Scientist: What surface of the target does this binder cover?

Colleague: A patch of helices and loops on a helix-turn-helix transcriptional regulator from Staphylococcus. Two helices of the 88-residue minibinder lie against it. All structures and binding effects here are computed predictions, not experimental findings.

Scientist: The target sequence is: MEMLDKIFTLLFSDEVKGTEIARLTGISESGIYEVKRGKRNYMNYTLKTAKRLSDCFDILEKENKVNRHSSYDKALKNFYSKTTHMSRK

The starting binder is: PSRHDREEEARRRRSERFFEGVEPIDRDLEEINRAFDARLSRLPEARAAEVKARNYELFARLLRAKEDGDYETAVAVVAQLRALVDSM

In silico complex, binder last:
């Protein structure tokens, strides 16, 4: 699984709270929520930030809090559902 | 220490050395990313989708170069990201 796919899955599966992501990565909670809400592009990371998010996914996968297949599928559904809704407004 | 422990430590050191030299790249990315977002908002939906797909491919390639400790490739990919934004 590519690092960018891990980041996408982590942010959009809705299986991990933004507060937990912030705790594990050191990234601000507000920054995490801005991306989850679509206010900030999830592909606009620095290498430092991308590494922190990818490592966070790996930790949570080992704890069985995310799954690289089912959580990715859920993230896709959530992402496209949100995008379609926002487009209609 | 076991063979696995030595290999894991070597991989970690390579990643750490790359990370310490990453600051110029991340400064460039911050600028590129801001310009990308500004220009993306002006593109027709179909073209925006194409450009986002290319951006995804380049950023994924950049992350792989970082994982491999391949600084020369990372710099080349940043140049391609800049060229992508310039073409928008």
């Amino acid at each position: 699984m590519e690092m960018l796919d891990k980041i996408f899955t982590l942010l959009f599966s809705d299986e991990v709270k933004g507060t937990e992501i912030a705790r594990l990565t050191g990234i601000s909670e507000s920054g995490i929520y801005e991306v989850k809400r679509g206010k900030r592009n999830y592909m606009n990371y620095t290498l430092k930030t991308a590494k922190r998010l990818s490592d966070c996914f790996d930790i949570l996968e080992k704890e069985n809090k995310v799954n690289r297949h089912s959580s990715y599928d859920k993230a896709l559904k959530n992402f496209y559902s949100k995008t379609t809704h926002m487009s209609r407004k | 220490p076991s063979r696995h422990d030595r290999e894991e430590e070597a991989r970690r050191r390579r990643s750490e050395r790359f990370f310490e030299g990453v600051e110029p790249i991340d400064r460039d990315l911050e600028e590129i990313n801001r310009a990308f977002d500004a220009r993306l908002s002006r593109l027709p939906e179909a073209r925006a989708a194409e450009v986002k797909a290319r951006n995804y491919e380049l950023f994924a390639r950049l992350l792989r170069a970082k994982e491999d400790g391949d600084y020369e490739t990372a710099v080349a990919v940043v140049a391609q990201l800049r060229a992508l934004v310039d073409s928008m």

Each step is compared with the parent sequence, the best so far. How does the binder substitution D26→P alter the interaction?

Colleague: The predicted interaction is diminished. D26, in the first helix, rests against target T46 and L47 and hydrogen-bonds to the backbone of L47 and K48. The variant cannot be placed reliably, but proline would forfeit those bonds and probably distort the helix.

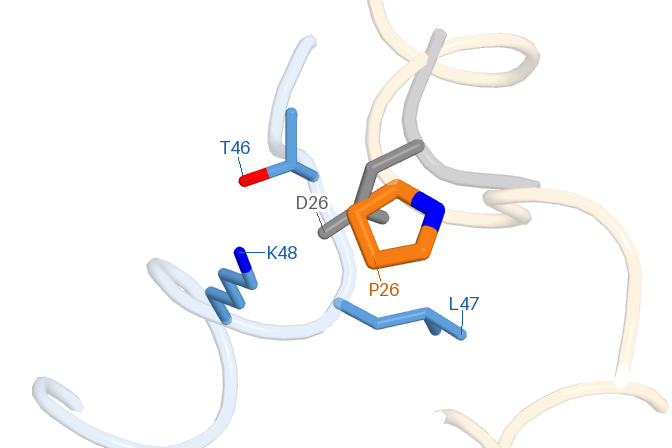
D26→P overlaid on the parent's pose, with the old side chain gray, the new one orange, and target T46, L47 and K48 blue. Only one of the repeated predictions is pictured each time, with dashes for its possible hydrogen bonds; some don't hold up in repeat predictions, and the text doesn't count them.

Scientist: With F59→L, would the binder hold on more firmly?

Colleague: No, less firmly, the prediction says. F59, in the second helix, lies against target L4 and Y45. Leucine may fill that space less well, though its placement is uncertain.

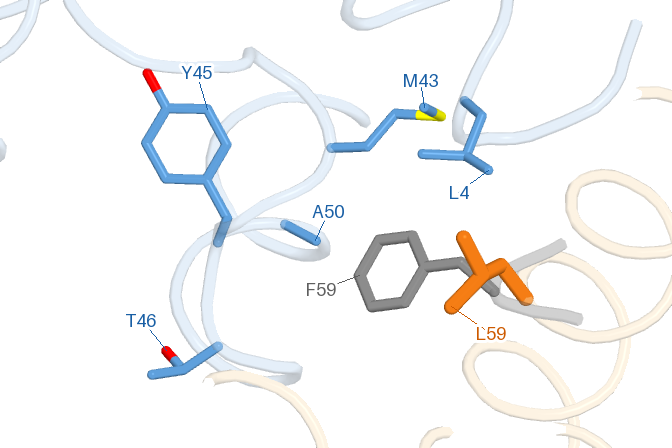
F59→L beside target L4, M43 and Y45.

Scientist: Evaluate the effect of L62→H on affinity.

Colleague: Predicted affinity decreases. L62, in the second helix, touches target L47. No dependable arrangement emerges for histidine, which is more polar and plausibly a poorer partner for leucine.

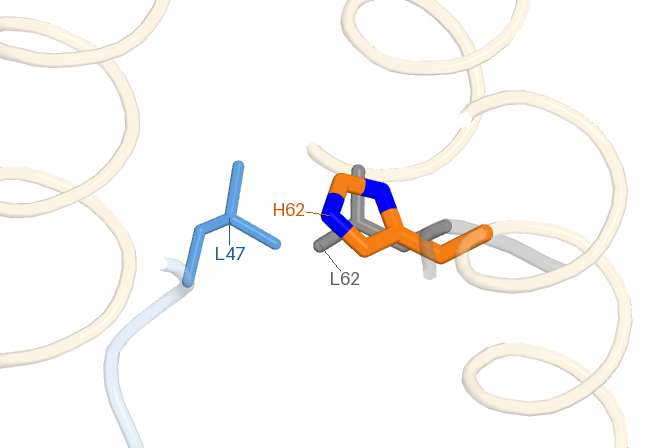
L62→H overlaid on the parent's pose near target L47.

Scientist: What is your verdict on F36→Y together with Y56→L?

Colleague: A help to predicted binding, so this becomes the parent sequence. Position 36, in the first helix, only grazes target N41 and N44 with either ring. Position 56, in the second, keeps target M43 but loses L4. Elsewhere, binder N33 gains a hydrogen bond to target N44, and binder D37 a salt bridge to target R40. These may explain the gain, but neither substitution can take the credit alone.

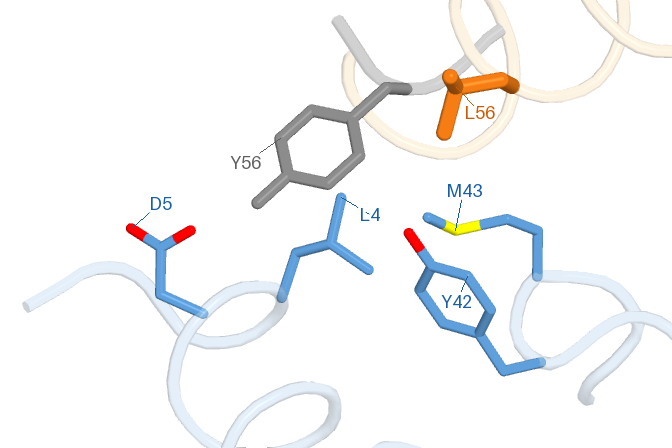
Y56→L with target L4, D5, Y42 and M43.

Scientist: What does E8→R do to the interaction?

Colleague: It leaves the modelled interaction about the same and is not kept. Neither residue at this early first-helix position makes lasting contact with the target. Binder F19 loses target K48 and K51, and binder N33 its new hydrogen bond, at no evident cost.

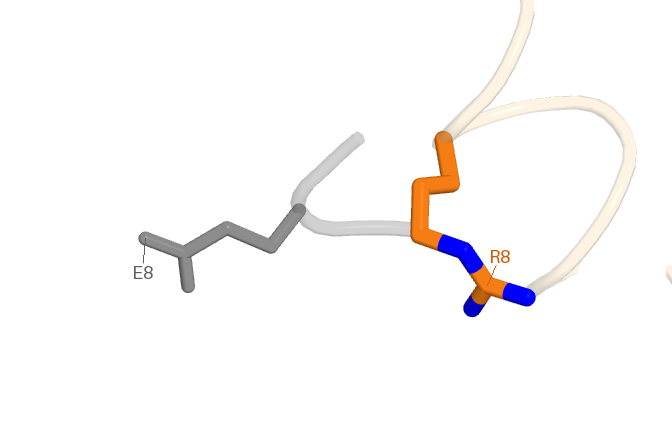
E8→R, with the old binder overlaid on the new pose and no target residue near enough to draw.

Scientist: Would E67→M give a firmer hold?

Colleague: No, a far weaker one is predicted. E67, in the second helix, lies against target M3. Methionine might seem a natural partner there, but the variant has no trustworthy placement, so the contacts leave the drop unexplained.

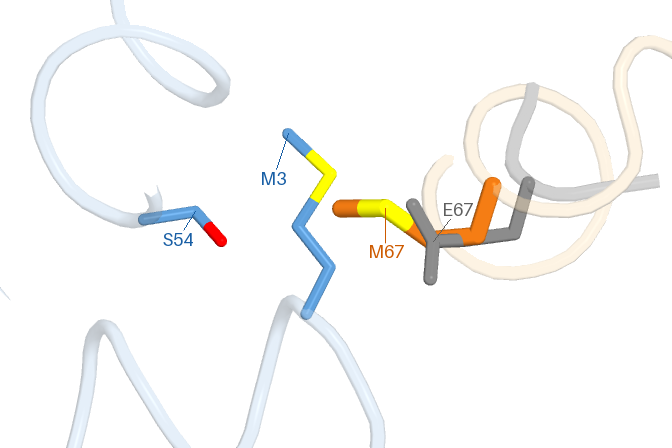
E67→M overlaid on the parent's pose near target M3 and S54.

Scientist: How does F59→R affect affinity?

Colleague: Computed affinity increases greatly, making this the parent sequence. Phenylalanine touches target L4, M43 and Y45, whereas arginine lies along M43 and N44 and hydrogen-bonds to N44. Its hydrocarbon stem and polar tip seem well matched to this mixed loop. Binder N33 now bonds to the backbone of target N44, binder D37 loses its bond to that residue, and binder L40 and K52 both reach target K89.

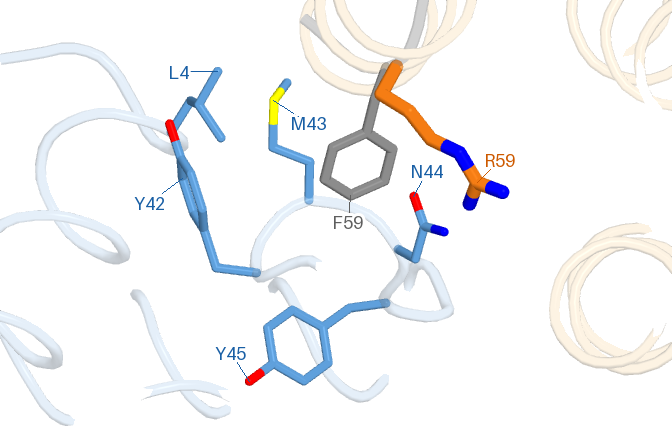
F59→R among target L4, M43, N44 and Y45.

Scientist: Is R59→W a help, a hindrance or neither?

Colleague: A large hindrance to predicted binding. Tryptophan still touches target M43 and N44, adds Y45 and bonds to the M43 backbone, while binder E30, N33 and D37 gain contacts too. But arginine's bond to target N44 goes, as does the packing against target K89. Those particular interactions may matter more than added bulk.

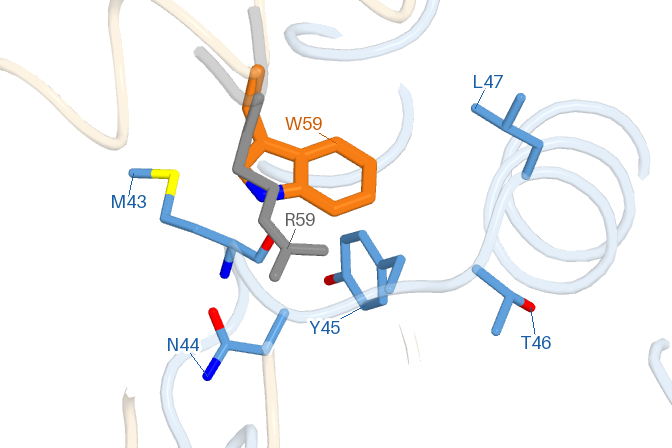
R59→W beside target M43, N44 and Y45.

Scientist: How do L62→M and E67→H together alter the interaction?

Colleague: The predicted interaction is greatly diminished. Binder L62 meets target L47, while binder E67 touches target M3 and sits near the like-charged E2. Removing that repulsion sounds useful, yet the variant has no reliable bound structure, and the blame cannot be divided between the substitutions.

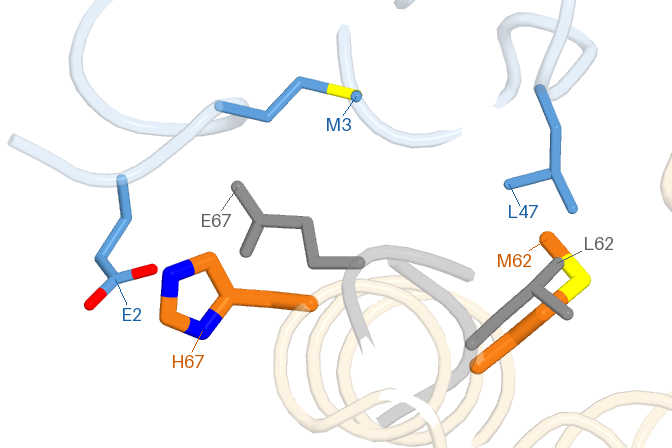
L62→M and E67→H with target E2, M3 and L47.

Scientist: Would the binder grip more firmly with D26→W?

Colleague: No, it is expected to grip far less firmly. Tryptophan's position is unresolved, but its side chain cannot accept hydrogen bonds from the backbone of target L47 and K48 as aspartate can. Taken with proline, this suggests the site needs a small acceptor.

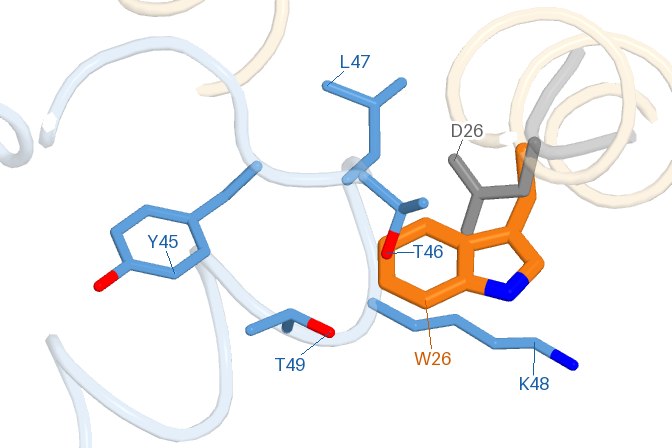
D26→W overlaid on the parent's pose by target T46, L47 and K48.

Scientist: What happens to affinity with L56→Y?

Colleague: Predicted affinity increases, and the restored tyrosine joins Y36 and R59 in the parent sequence. Both leucine and tyrosine rest on target M43. Binder K66 gains contact with target M3, but the local contacts offer no clear explanation.

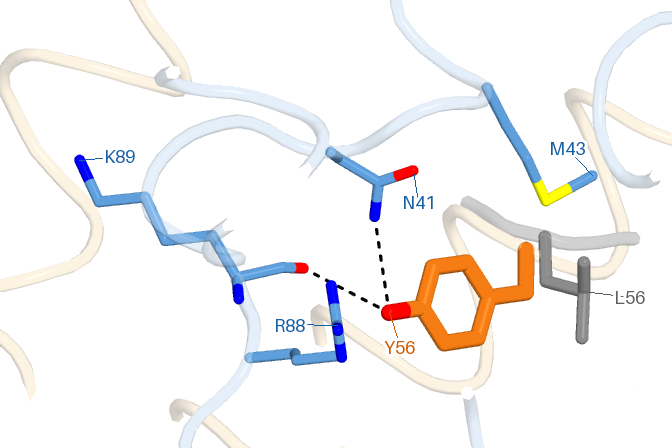
L56→Y with target N41, M43, R88 and K89.

Scientist: Your verdict on K66→A?

Colleague: A help, as modelled, and it enters the parent sequence. Lysine, in the second helix, touches target M3 and L47. Alanine keeps only L47, while binder F19 picks up target M3. The smaller side chain may let this hydrophobic patch settle better, even though binder E23 loses a salt bridge to target K48 and binder I25 leaves target L47.

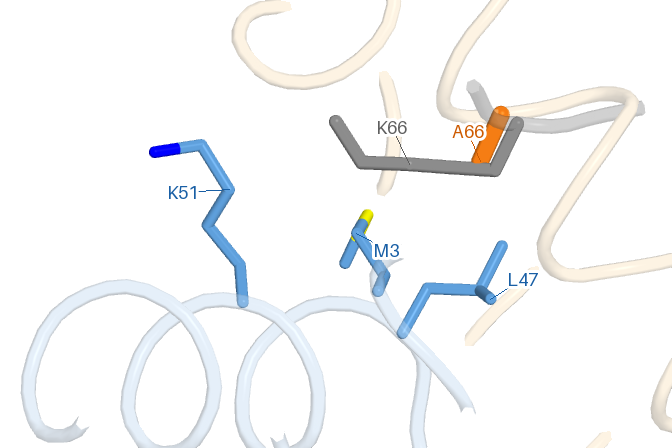
K66→A beside target M3, L47 and K51.

Scientist: State how F19→D with Y36→L alters the interaction.

Colleague: The computed interaction is diminished. F19, in the first helix, covers target M3, L47 and K51, whereas aspartate makes no stable contact. Position 36 goes from brushing target N41, N44 and K89 to brushing only N44. Other contacts shift, and binder E23 regains its salt bridge. Losing the ring at 19 is a plausible cause, though this pair cannot establish it.

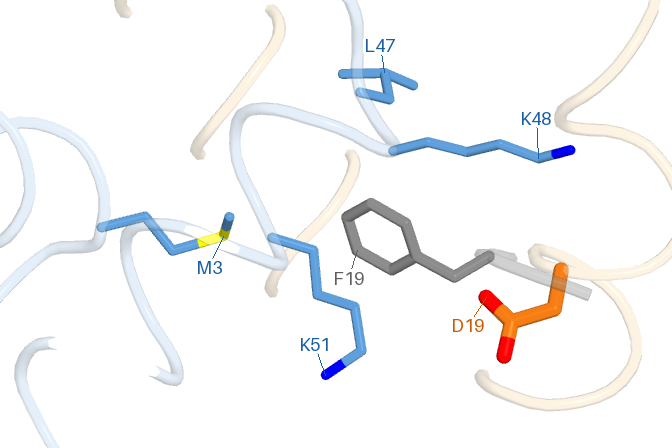
F19→D with target M3, L47, K48 and K51.

Scientist: Would F19→A alone make the hold firmer?

Colleague: No, the predicted hold is weaker. Alanine also gives up the contacts with target M3, L47 and K51. Since it adds no charge and Y36 stays, the missing aromatic packing seems sufficient to do harm.

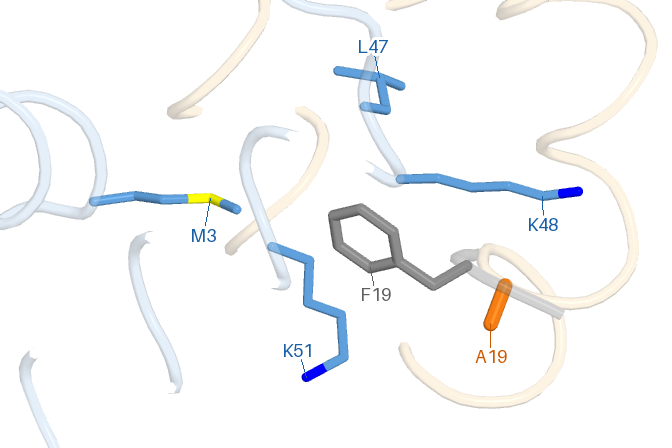
F19→A with target M3, L47, K48 and K51.

Scientist: Evaluate N55→T combined with A60→W.

Colleague: Modelled affinity decreases sharply. Both sit in the second helix. Threonine loses asparagine's hydrogen bond to target N44, while tryptophan presses on target L4 and M43, which alanine only skims. Binder N33 also loses its packing on target N44, and binder K52 its bond to the backbone of target R88. Lost polar contacts, crowding or both could be responsible.

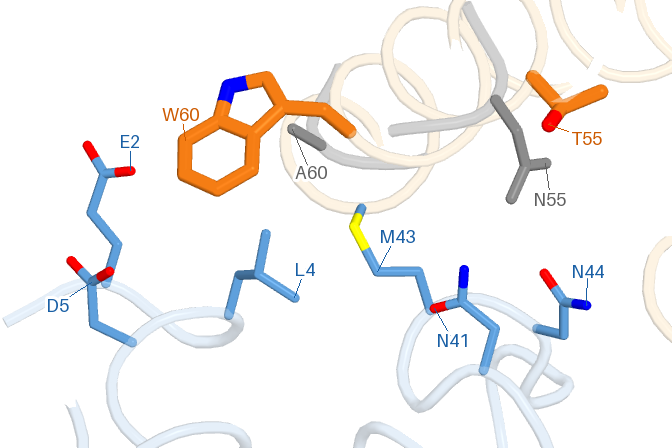
N55→T and A60→W near target L4, M43 and N44.

Scientist: Do L63→W and E67→W together help or hinder?

Colleague: Neither, really, in the prediction, so the parent sequence stays. In the second helix, L63 touches target M3 and L4, and tryptophan adds I7, Y42, M43, Y45 and A50. Binder W67 keeps target E2 and M3 and adds M1, but lacks glutamate's bond to the M3 backbone. Binder F19 loses target M3, and binder A66 loses target L47. Gains and losses may simply cancel.

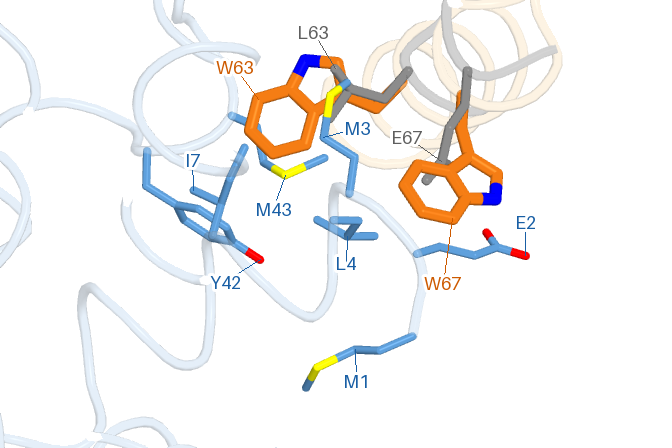
L63→W and E67→W among target M1, E2, M3, L4, I7, Y42 and M43.

Scientist: How does Y56→A change the interaction?

Colleague: The predicted interaction is essentially unaltered, and tyrosine stays. Alanine still touches target M43, and binder L63 gains target L47. The ring appears dispensable here, so size alone cannot explain tyrosine's earlier advantage over leucine.

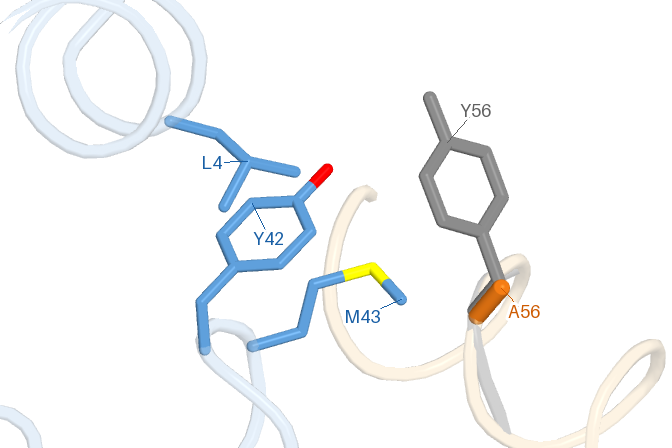
Y56→A beside target L4, Y42 and M43.

Scientist: Which design is best overall?

Colleague: The one carrying F36→Y, F59→R and K66→A. It is predicted to bind far better than the start, with a confidently modelled interface.

Its sequence is: PSRHDREEEARRRRSERFFEGVEPIDRDLEEINRAYDARLSRLPEARAAEVKARNYELRARLLRAAEDGDYETAVAVVAQLRALVDSM

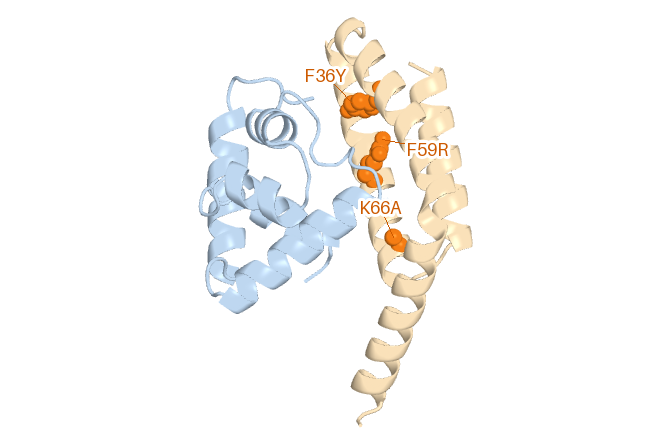
The final complex, with the target pale blue, the binder pale orange and the side chains that differ from the start as orange spheres.

Scientist: What does this target want from a binder?

Colleague: The predictions favor hydrophobic cover over target M3, L4 and L47, supplied by an aromatic ring at binder position 19, leucines at 62 and 63, and a small residue at 66. They also favor well-placed polar groups: aspartate at 26 for the backbone of target L47 and K48, and arginine at 59 for target M43 and N44. Binder N33 and N55 also bond to that asparagine, and binder D37, L40 and K52 reach target R40, R88 and K89, though none of these is varied alone.

Glutamate is the safest choice at 67, while 8 tolerates arginine and 56 tolerates alanine. The predictions argue against replacing D26, removing the ring at 19, putting histidine at 62, or pairing T55 with W60. Bulk for its own sake is also best avoided, since no variant that adds tryptophan improves predicted binding, even when it touches more of the target.